Engineering a nanobody against a DUF4258 domain-containing protein

The target is a DUF4258 domain-containing protein from Chitinophaga caeni.

Target sequence: MKIIIMSIVVITCLNSGLYSQSMVQQQRIARKMMDTLGLTREKMKRIYNVNISLQELKYEARRQHTNIDSIQVLFQSIENRRDSLYRIIIADSVLFSTYKRKKVQLVSIE

Starting nanobody, numbered sequentially along the chain: QVQLQESGGGLVQAGGSLRLSCAASAAIISNYDMGWYRQAPGKERAAAAAALLNGGTLAADSVKGRFTISRDNAKNTVYLQMNSLKPEDTAVYYCAAFGLNFGLTLYWGQGTQVTVSS

All structures and binding outcomes here are computed predictions, not measurements.

Step 1. The edits are A27S+N31Y+L58R. In CDR1, A27 grazes target I109 and N31 rests against it, while L58 in CDR2 covers target T66, I68 and I71. Per the model, binding falls sharply relative to the starting design. No reliable complex emerges. A charged arginine may suit the isoleucine patch poorly, though the CDR1 edits could contribute. The starting sequence remains the working design.

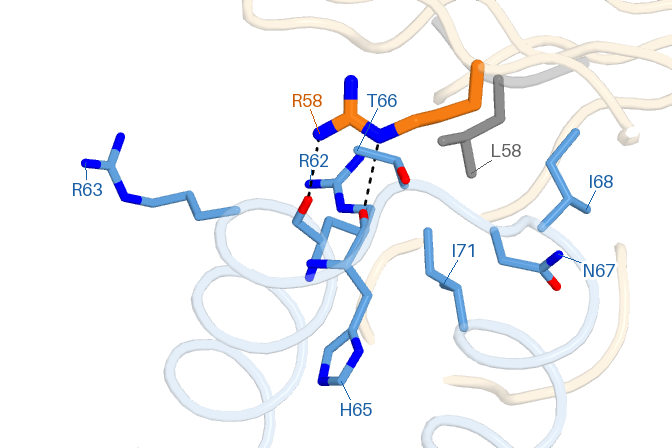
L58R beside target T66, I68 and I71, with the old side chain gray, the new one orange and target residues blue. The close-ups each come from a single predicted structure, whose polar contacts are dashed; the discussion ignores those that don't recur across predictions.

Step 2. N31E+L106Y changes the asparagine against target I109 and a CDR3 leucine lying on target V104 and S108. Computed binding is essentially unaltered. E31 keeps the I109 contact and hydrogen-bonds to target Q25, while Y106 bonds to target Q72. Binder N101 also gains bonds to target S22 and R62. These polar gains may merely offset the leucine's lost packing, and the edits are not kept.

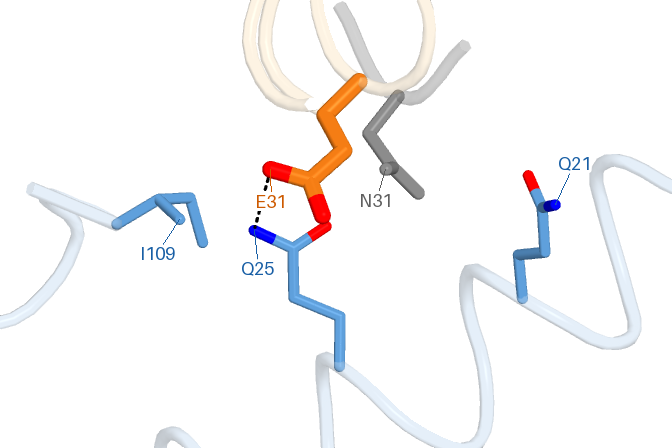
N31E with target Q21, Q25 and I109.

Step 3. D33S+Y107G replaces a CDR1 aspartate that forms a salt bridge with target R62 and a CDR3 tyrosine that brushes target S108. In the prediction, the pair seems to hurt binding badly. The binder can no longer be placed with confidence. The starting pose may need an acidic partner for R62, although glycine could also loosen CDR3. Both edits are dropped.

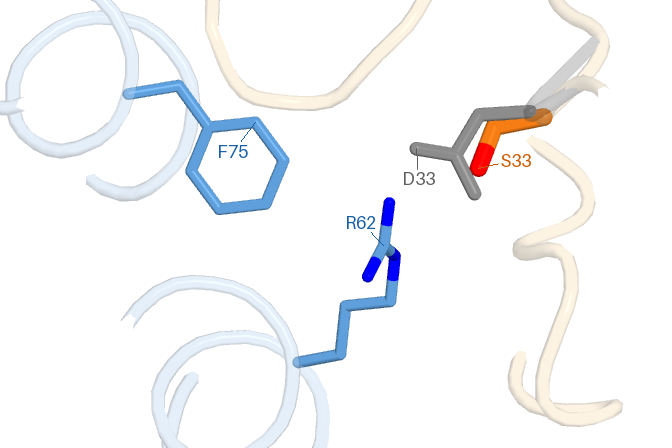
D33S near target R62 and F75, with the variant laid onto the earlier design's pose.

Step 4. In N54D+G55A+G99N, the CDR2 asparagine lies against target R62, while G55 in CDR2 and G99 in CDR3 have no stable contacts. Predicted target engagement is greatly improved, and this becomes the working design. The pose shifts: D54 forms a salt bridge with R62 as binder D33 loses its own, and N99 meets target V107. Binder A59 pairs backbone to backbone with target I68, and binder D61 engages target N67, though binder Y37 loses its bond to target Q72. Neutralizing the arginine from CDR2 plausibly allows a better seating, but no single edit can be credited.

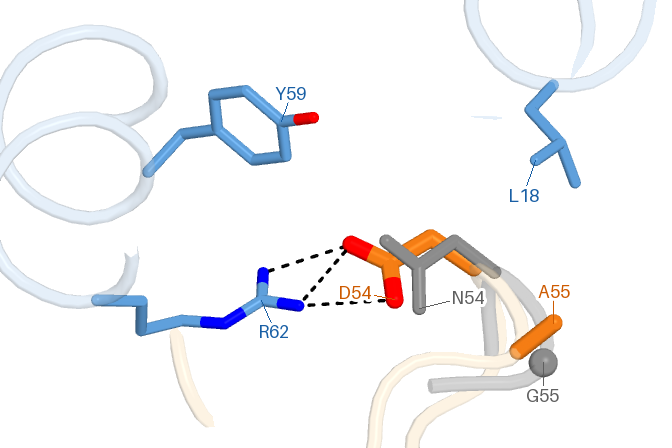
N54D and G55A with target L18, Y59 and R62, with the old binder laid onto the new pose.

Step 5. L53T+L58Q+G103Y alters L53 in CDR2, which skims target L18 and Q25, L58 on target I68 and I71, and G103 in CDR3, just within reach of target K58 and E79. The modelled effect on binding is strongly detrimental. T53 meets target R62, Q58 touches target T66 and I68 but loses I71, and Y103 spreads over target Q72, F75, Q76 and E79. Glutamine may cover the isoleucines poorly, or tyrosine may be too bulky. The working design stands.

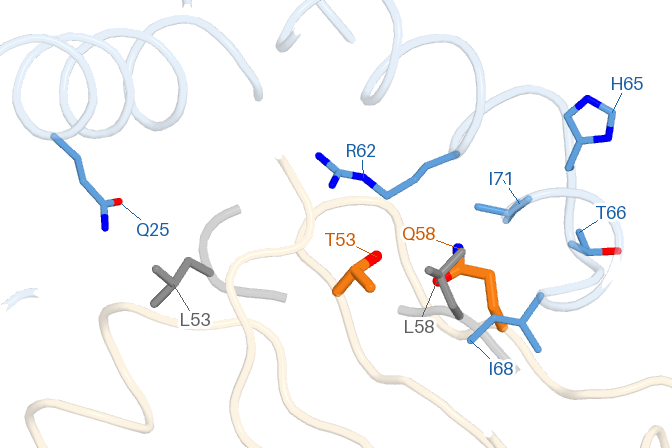
L58Q and L53T with target R62, T66, I68 and I71.

Step 6. G103V+L104Y changes the same glycine and its CDR3 neighbor, which contacts target K103, V104 and V107. The variant's affinity is estimated to be higher than that of the working design, which it replaces. V103 settles on target F75 and Q76, and Y104 retains only target V104. Binder Y37 regains its bond to target Q72 and binder L100 reaches target I71, while binder Y32 releases target I109. A compact hydrophobic group against the phenylalanine ring is a likely benefit, although the tyrosine's share is unresolved.

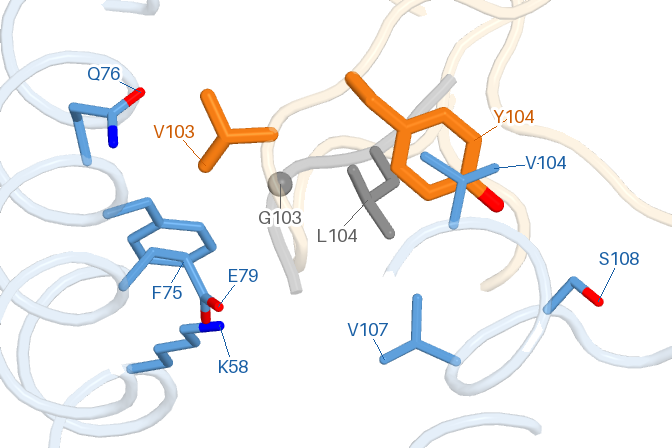
L104Y and G103V with target F75, Q76, V104 and V107.

Step 7. L53T+L58W+Y104M involves L53, now without a stable contact, L58 on target T66, I68 and I71, and Y104 on target V104. Per the model, binding drops far below that of the working design. There is no dependable pose to inspect. Tryptophan is hydrophobic but may be too large for the leucine's site, and the other edits cannot be cleared. None is retained.

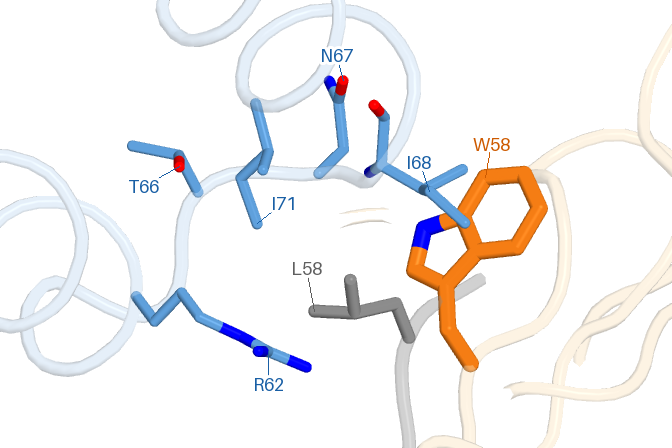
L58W beside target T66, I68 and I71.

Step 8. L100I+V103F changes the CDR3 residues around target F75: L100 also touches target I71, and V103 target Q76. Computed binding is much weaker, so the pair is set aside. I100 keeps F75 but loses I71, while F103 extends to target Q72 and E79. Framework residues Y37 and K64 lose their bonds to target Q72 and T66, respectively. The larger ring may disturb the Q72 bond, and isoleucine's earlier branching may fit less well than leucine.

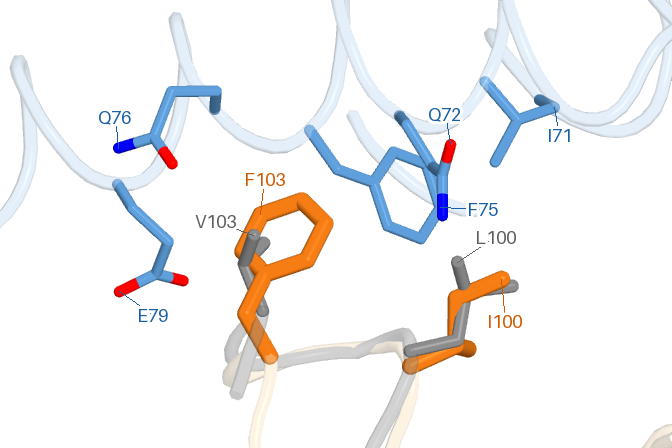
V103F and L100I with target I71, Q72, F75, Q76 and E79.

Step 9. Y32H+A59Y replaces a CDR1 tyrosine now lacking stable contacts and the CDR2 alanine whose backbone bonds to that of target I68. The pair seems to help predicted binding and joins the working design. H32 also has no stable partner, Y59 keeps the same backbone bond, and binder D61 loses its hydrogen bond to target N67. These contacts do not explain the gain.

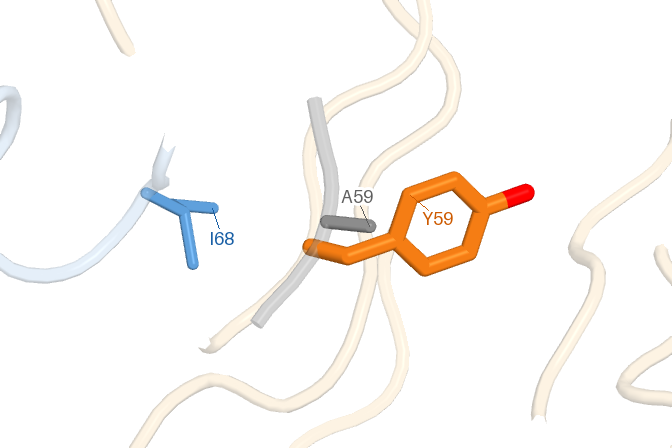
A59Y beside target I68.

Step 10. L58K+Y59Q+Y104L changes the leucine on target I68 and I71, the tyrosine bonded to the I68 backbone, and the tyrosine on target V104. Modelled target engagement is greatly reduced. No trustworthy pose results. As in step 1, a positive charge facing hydrophobic side chains is a plausible cause, though both tyrosines are lost too. The working design is unchanged.

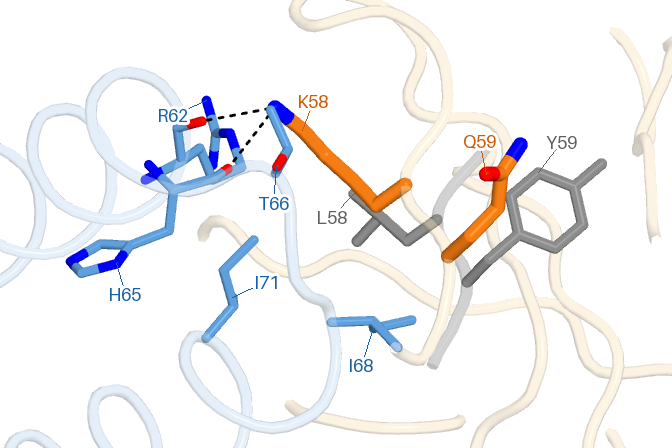
L58K and Y59Q with target R62, T66, I68 and I71.

Step 11. H32Y+Y59A+F102P reverses step 9 and replaces the CDR3 phenylalanine nestled against target I29, R82 and V107. The predicted effect on binding is severely detrimental, and the edits are discarded. The complex is too uncertain to read. Because the step 6 design holds a pose with Y32 and A59, its loss points to F102P, which removes a broad aromatic surface and may distort the loop.

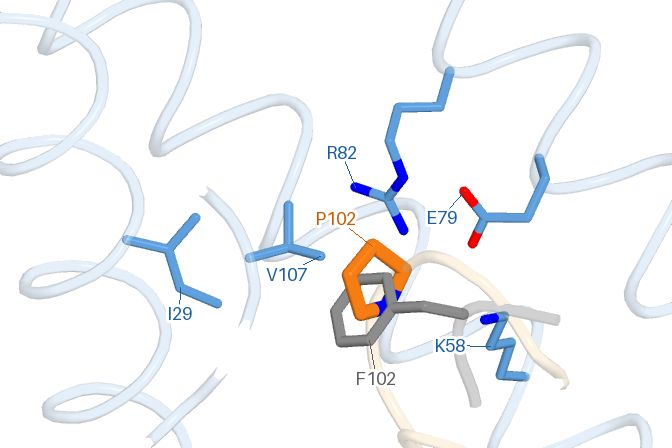
F102P among target I29, R82 and V107.

Step 12. L100Y+Y104F alters the leucine on target I71 and F75 and the tyrosine on target V104. Affinity is estimated to be far lower than that of the working design, which stays. The pose shifts, placing Y100 on target I29 and F104 on target E79 and K103. Binder F102 loses I29, and binder N101 loses its bonds to target Q55 and K58. Tyrosine may not fit the leucine's site, displacing the loop.

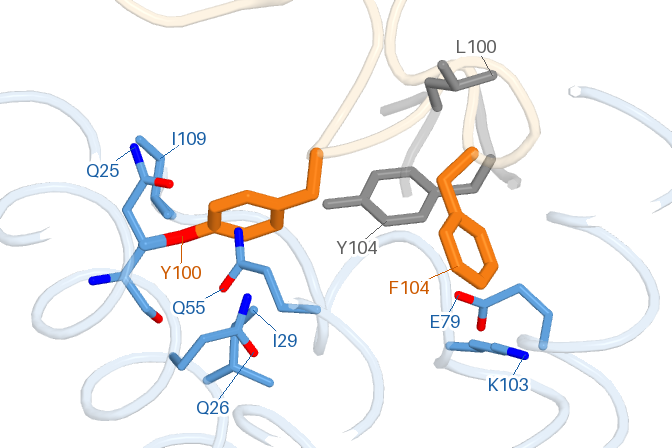
L100Y and Y104F with target I29, E79 and K103, with the old binder laid onto the new pose.

Step 13. In H32N+N101E+Y104W, H32 has no stable contact, N101 in CDR3 bonds to target Q55 and has a backbone bond with target K58, and Y104 touches target V104. Per the model, binding moves downward. E101 keeps the backbone bond and trades Q55 for a salt bridge with K58, while W104 adds target V107. Binder F102, however, loses target I29 and R82, which may outweigh the new charge pair. The edits are not adopted.

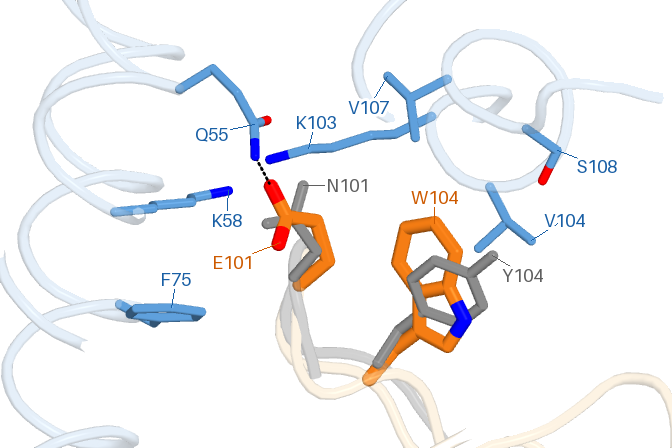
N101E and Y104W with target Q55, K58, V104 and V107.

Step 14. L58M+N101A+V103R changes the leucine on target I68 and I71, the asparagine bonded to target Q55 and K58, and the valine on target F75, Q76 and E79. The computation gives much weaker binding. M58 still covers both isoleucines, A101 keeps only the backbone bond to K58, and R103 adds bonds to target Q76 and the backbone of target Q72. Losing the Q55 bond or confining a long, charged arginine may be costly, but the contacts give no clear verdict. The working design stands.

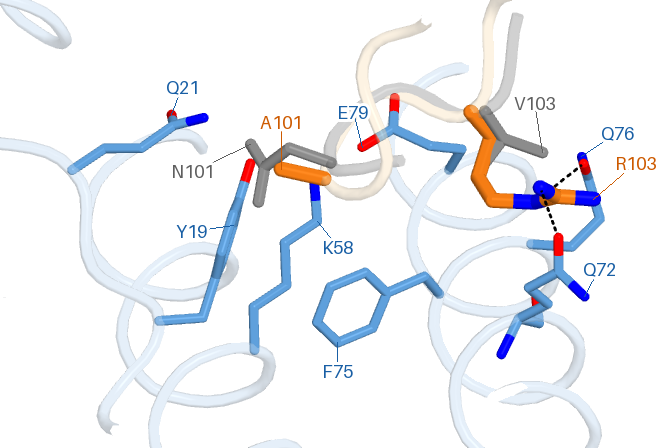
V103R and N101A with target K58, Q72, F75, Q76 and E79.

Step 15. L52I+L100F replaces a CDR2 leucine grazing target R62 and the CDR3 leucine on target I71 and F75. The pair seems to hurt modelled binding and is dropped. I52 has no stable contact. F100 keeps the leucine's partners and also reaches R62, while binder D54 loses its salt bridge to that arginine. The ring may intrude on the charge pair, though L52I could also disturb it.

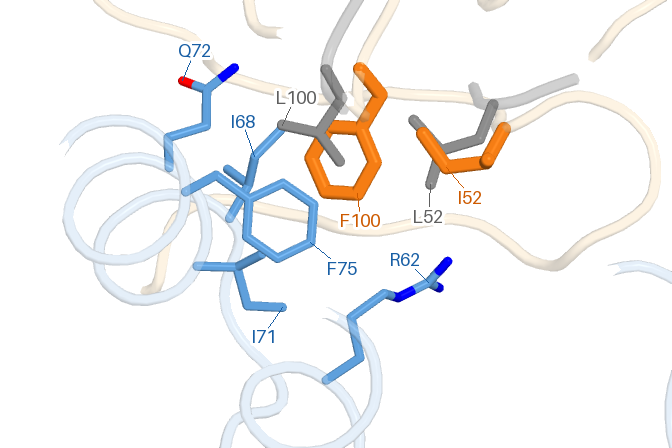
L100F and L52I with target R62, I71 and F75.

Step 16. Y59G+F102L+V103I involves Y59, bonded to the target I68 backbone, F102 on target I29, R82 and V107, and V103 on target F75, Q76 and E79. Predicted engagement is much reduced relative to the working design. G59 preserves the backbone bond, but L102 holds only V107, and I103 exchanges E79 for target Q72. Bonds to target T66 and Q55 also disappear. Leucine probably cannot span the aromatic ring's site, and glycine may loosen CDR2. Nothing is carried forward.

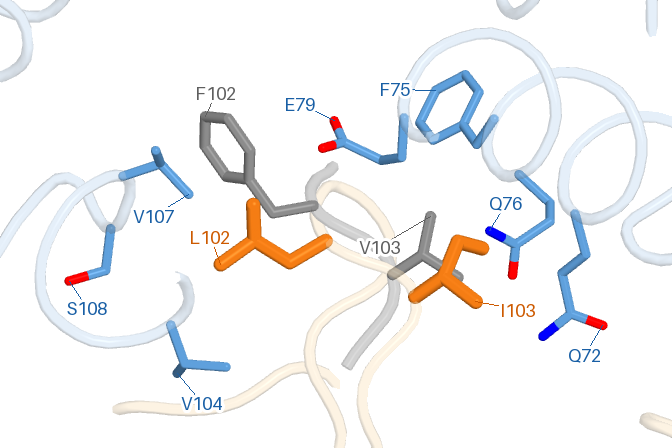
F102L and V103I with target Q72, F75, Q76 and V107.

Step 17. N31S+L100V+V103F changes N31, now without a stable partner, L100 on target I71 and F75, and V103 on target F75, Q76 and E79. The expected effect on binding is strongly unfavorable. S31 remains unengaged, V100 scarcely reaches F75, and F103 lies across target I68, I71, Q72 and F75. As in step 8, binder Y37 loses its Q72 bond. Valine seems too short at 100 and phenylalanine too large at 103. The edits are discarded.

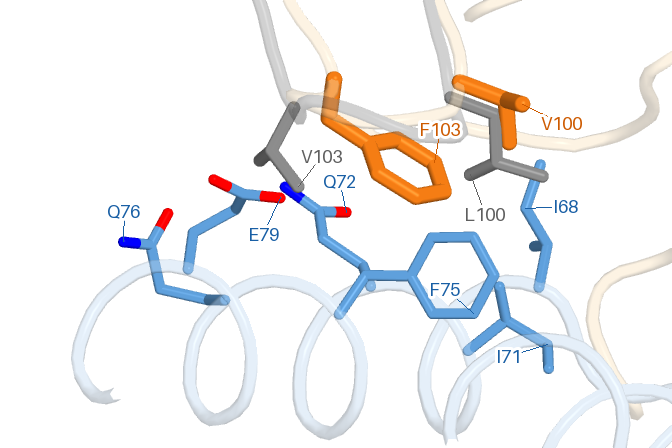
V103F and L100V with target I68, I71, Q72 and F75.

Step 18. Y59A+F102G replaces the tyrosine bonded to the target I68 backbone and the phenylalanine on target I29, R82 and V107. Estimated affinity is far below that of the working design, which is retained. No credible pose is found. Since earlier designs accommodate A59, removal of the phenylalanine ring is the likelier cause.

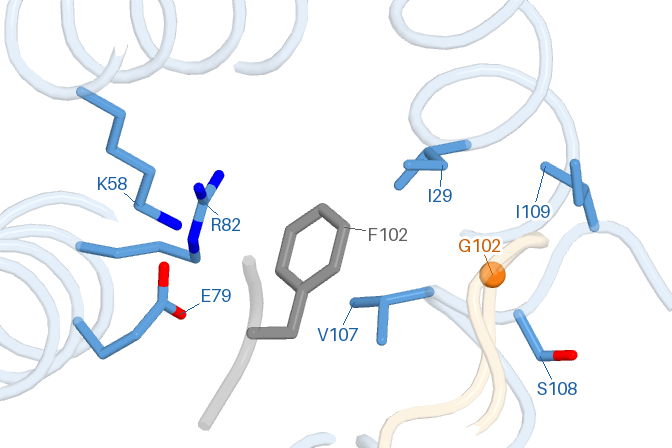
F102G near target I29, R82 and V107, with the variant laid onto the earlier design's pose.

Step 19. L52R+Y104K changes the leucine that brushes target R62 and the tyrosine on target V104. Per the model, binding moves steeply downward. Both new residues keep those contacts, but binder N101 loses target Q55 and binder F102 loses target I29. Positive charges may be unwelcome beside an arginine and a hydrophobic valine, unsettling CDR3 indirectly. Neither edit is kept.

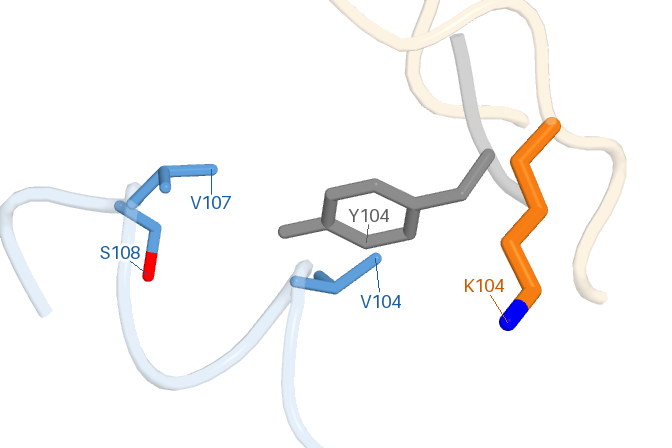
Y104K with target V104, V107 and S108.

The best design overall is the one from step 9. It carries Y32H+N54D+G55A+A59Y+G99N+G103V+L104Y and is predicted to bind far better than the start, with a confidently modelled interface.

Final sequence: QVQLQESGGGLVQAGGSLRLSCAASAAIISNHDMGWYRQAPGKERAAAAAALLDAGTLYADSVKGRFTISRDNAKNTVYLQMNSLKPEDTAVYYCAAFNLNFVYTLYWGQGTQVTVSS

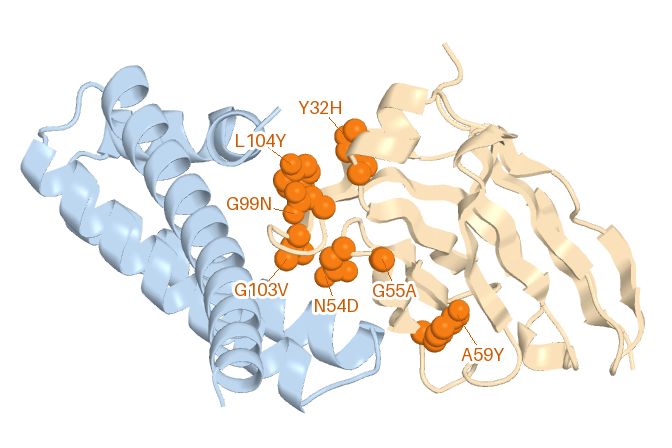
The final complex, with the target pale blue, the binder pale orange and side chains that differ from the start as orange spheres.

The predictions favor a binder with closely sized hydrophobic side chains: leucine at 58 for target I68 and I71, leucine at 100 for target I71 and F75, phenylalanine at 102 for target I29, R82 and V107, and valine at 103 for target F75, Q76 and E79. Tyrosine is favored at 104, against target V104, and at 59, although the contact there uses only the backbone. Around these, the predictions favor aspartate at 54 for target R62 and asparagine at 101 for target Q55 and K58. Framework residues Y37, D61 and K64 complete the interface at target Q72, N67 and T66, respectively.

The predictions discourage charge, polarity or extra bulk at binder position 58, reshaping the leucine at 100, removing the ring at 102, anything larger than valine at 103, positive charge at 52 or 104, and leaving target R62 without an acidic partner. Because the edits come in groups, these preferences are inferences, best supported for F102. Added contacts at an edited position often fail to improve predicted binding when established contacts nearby are lost.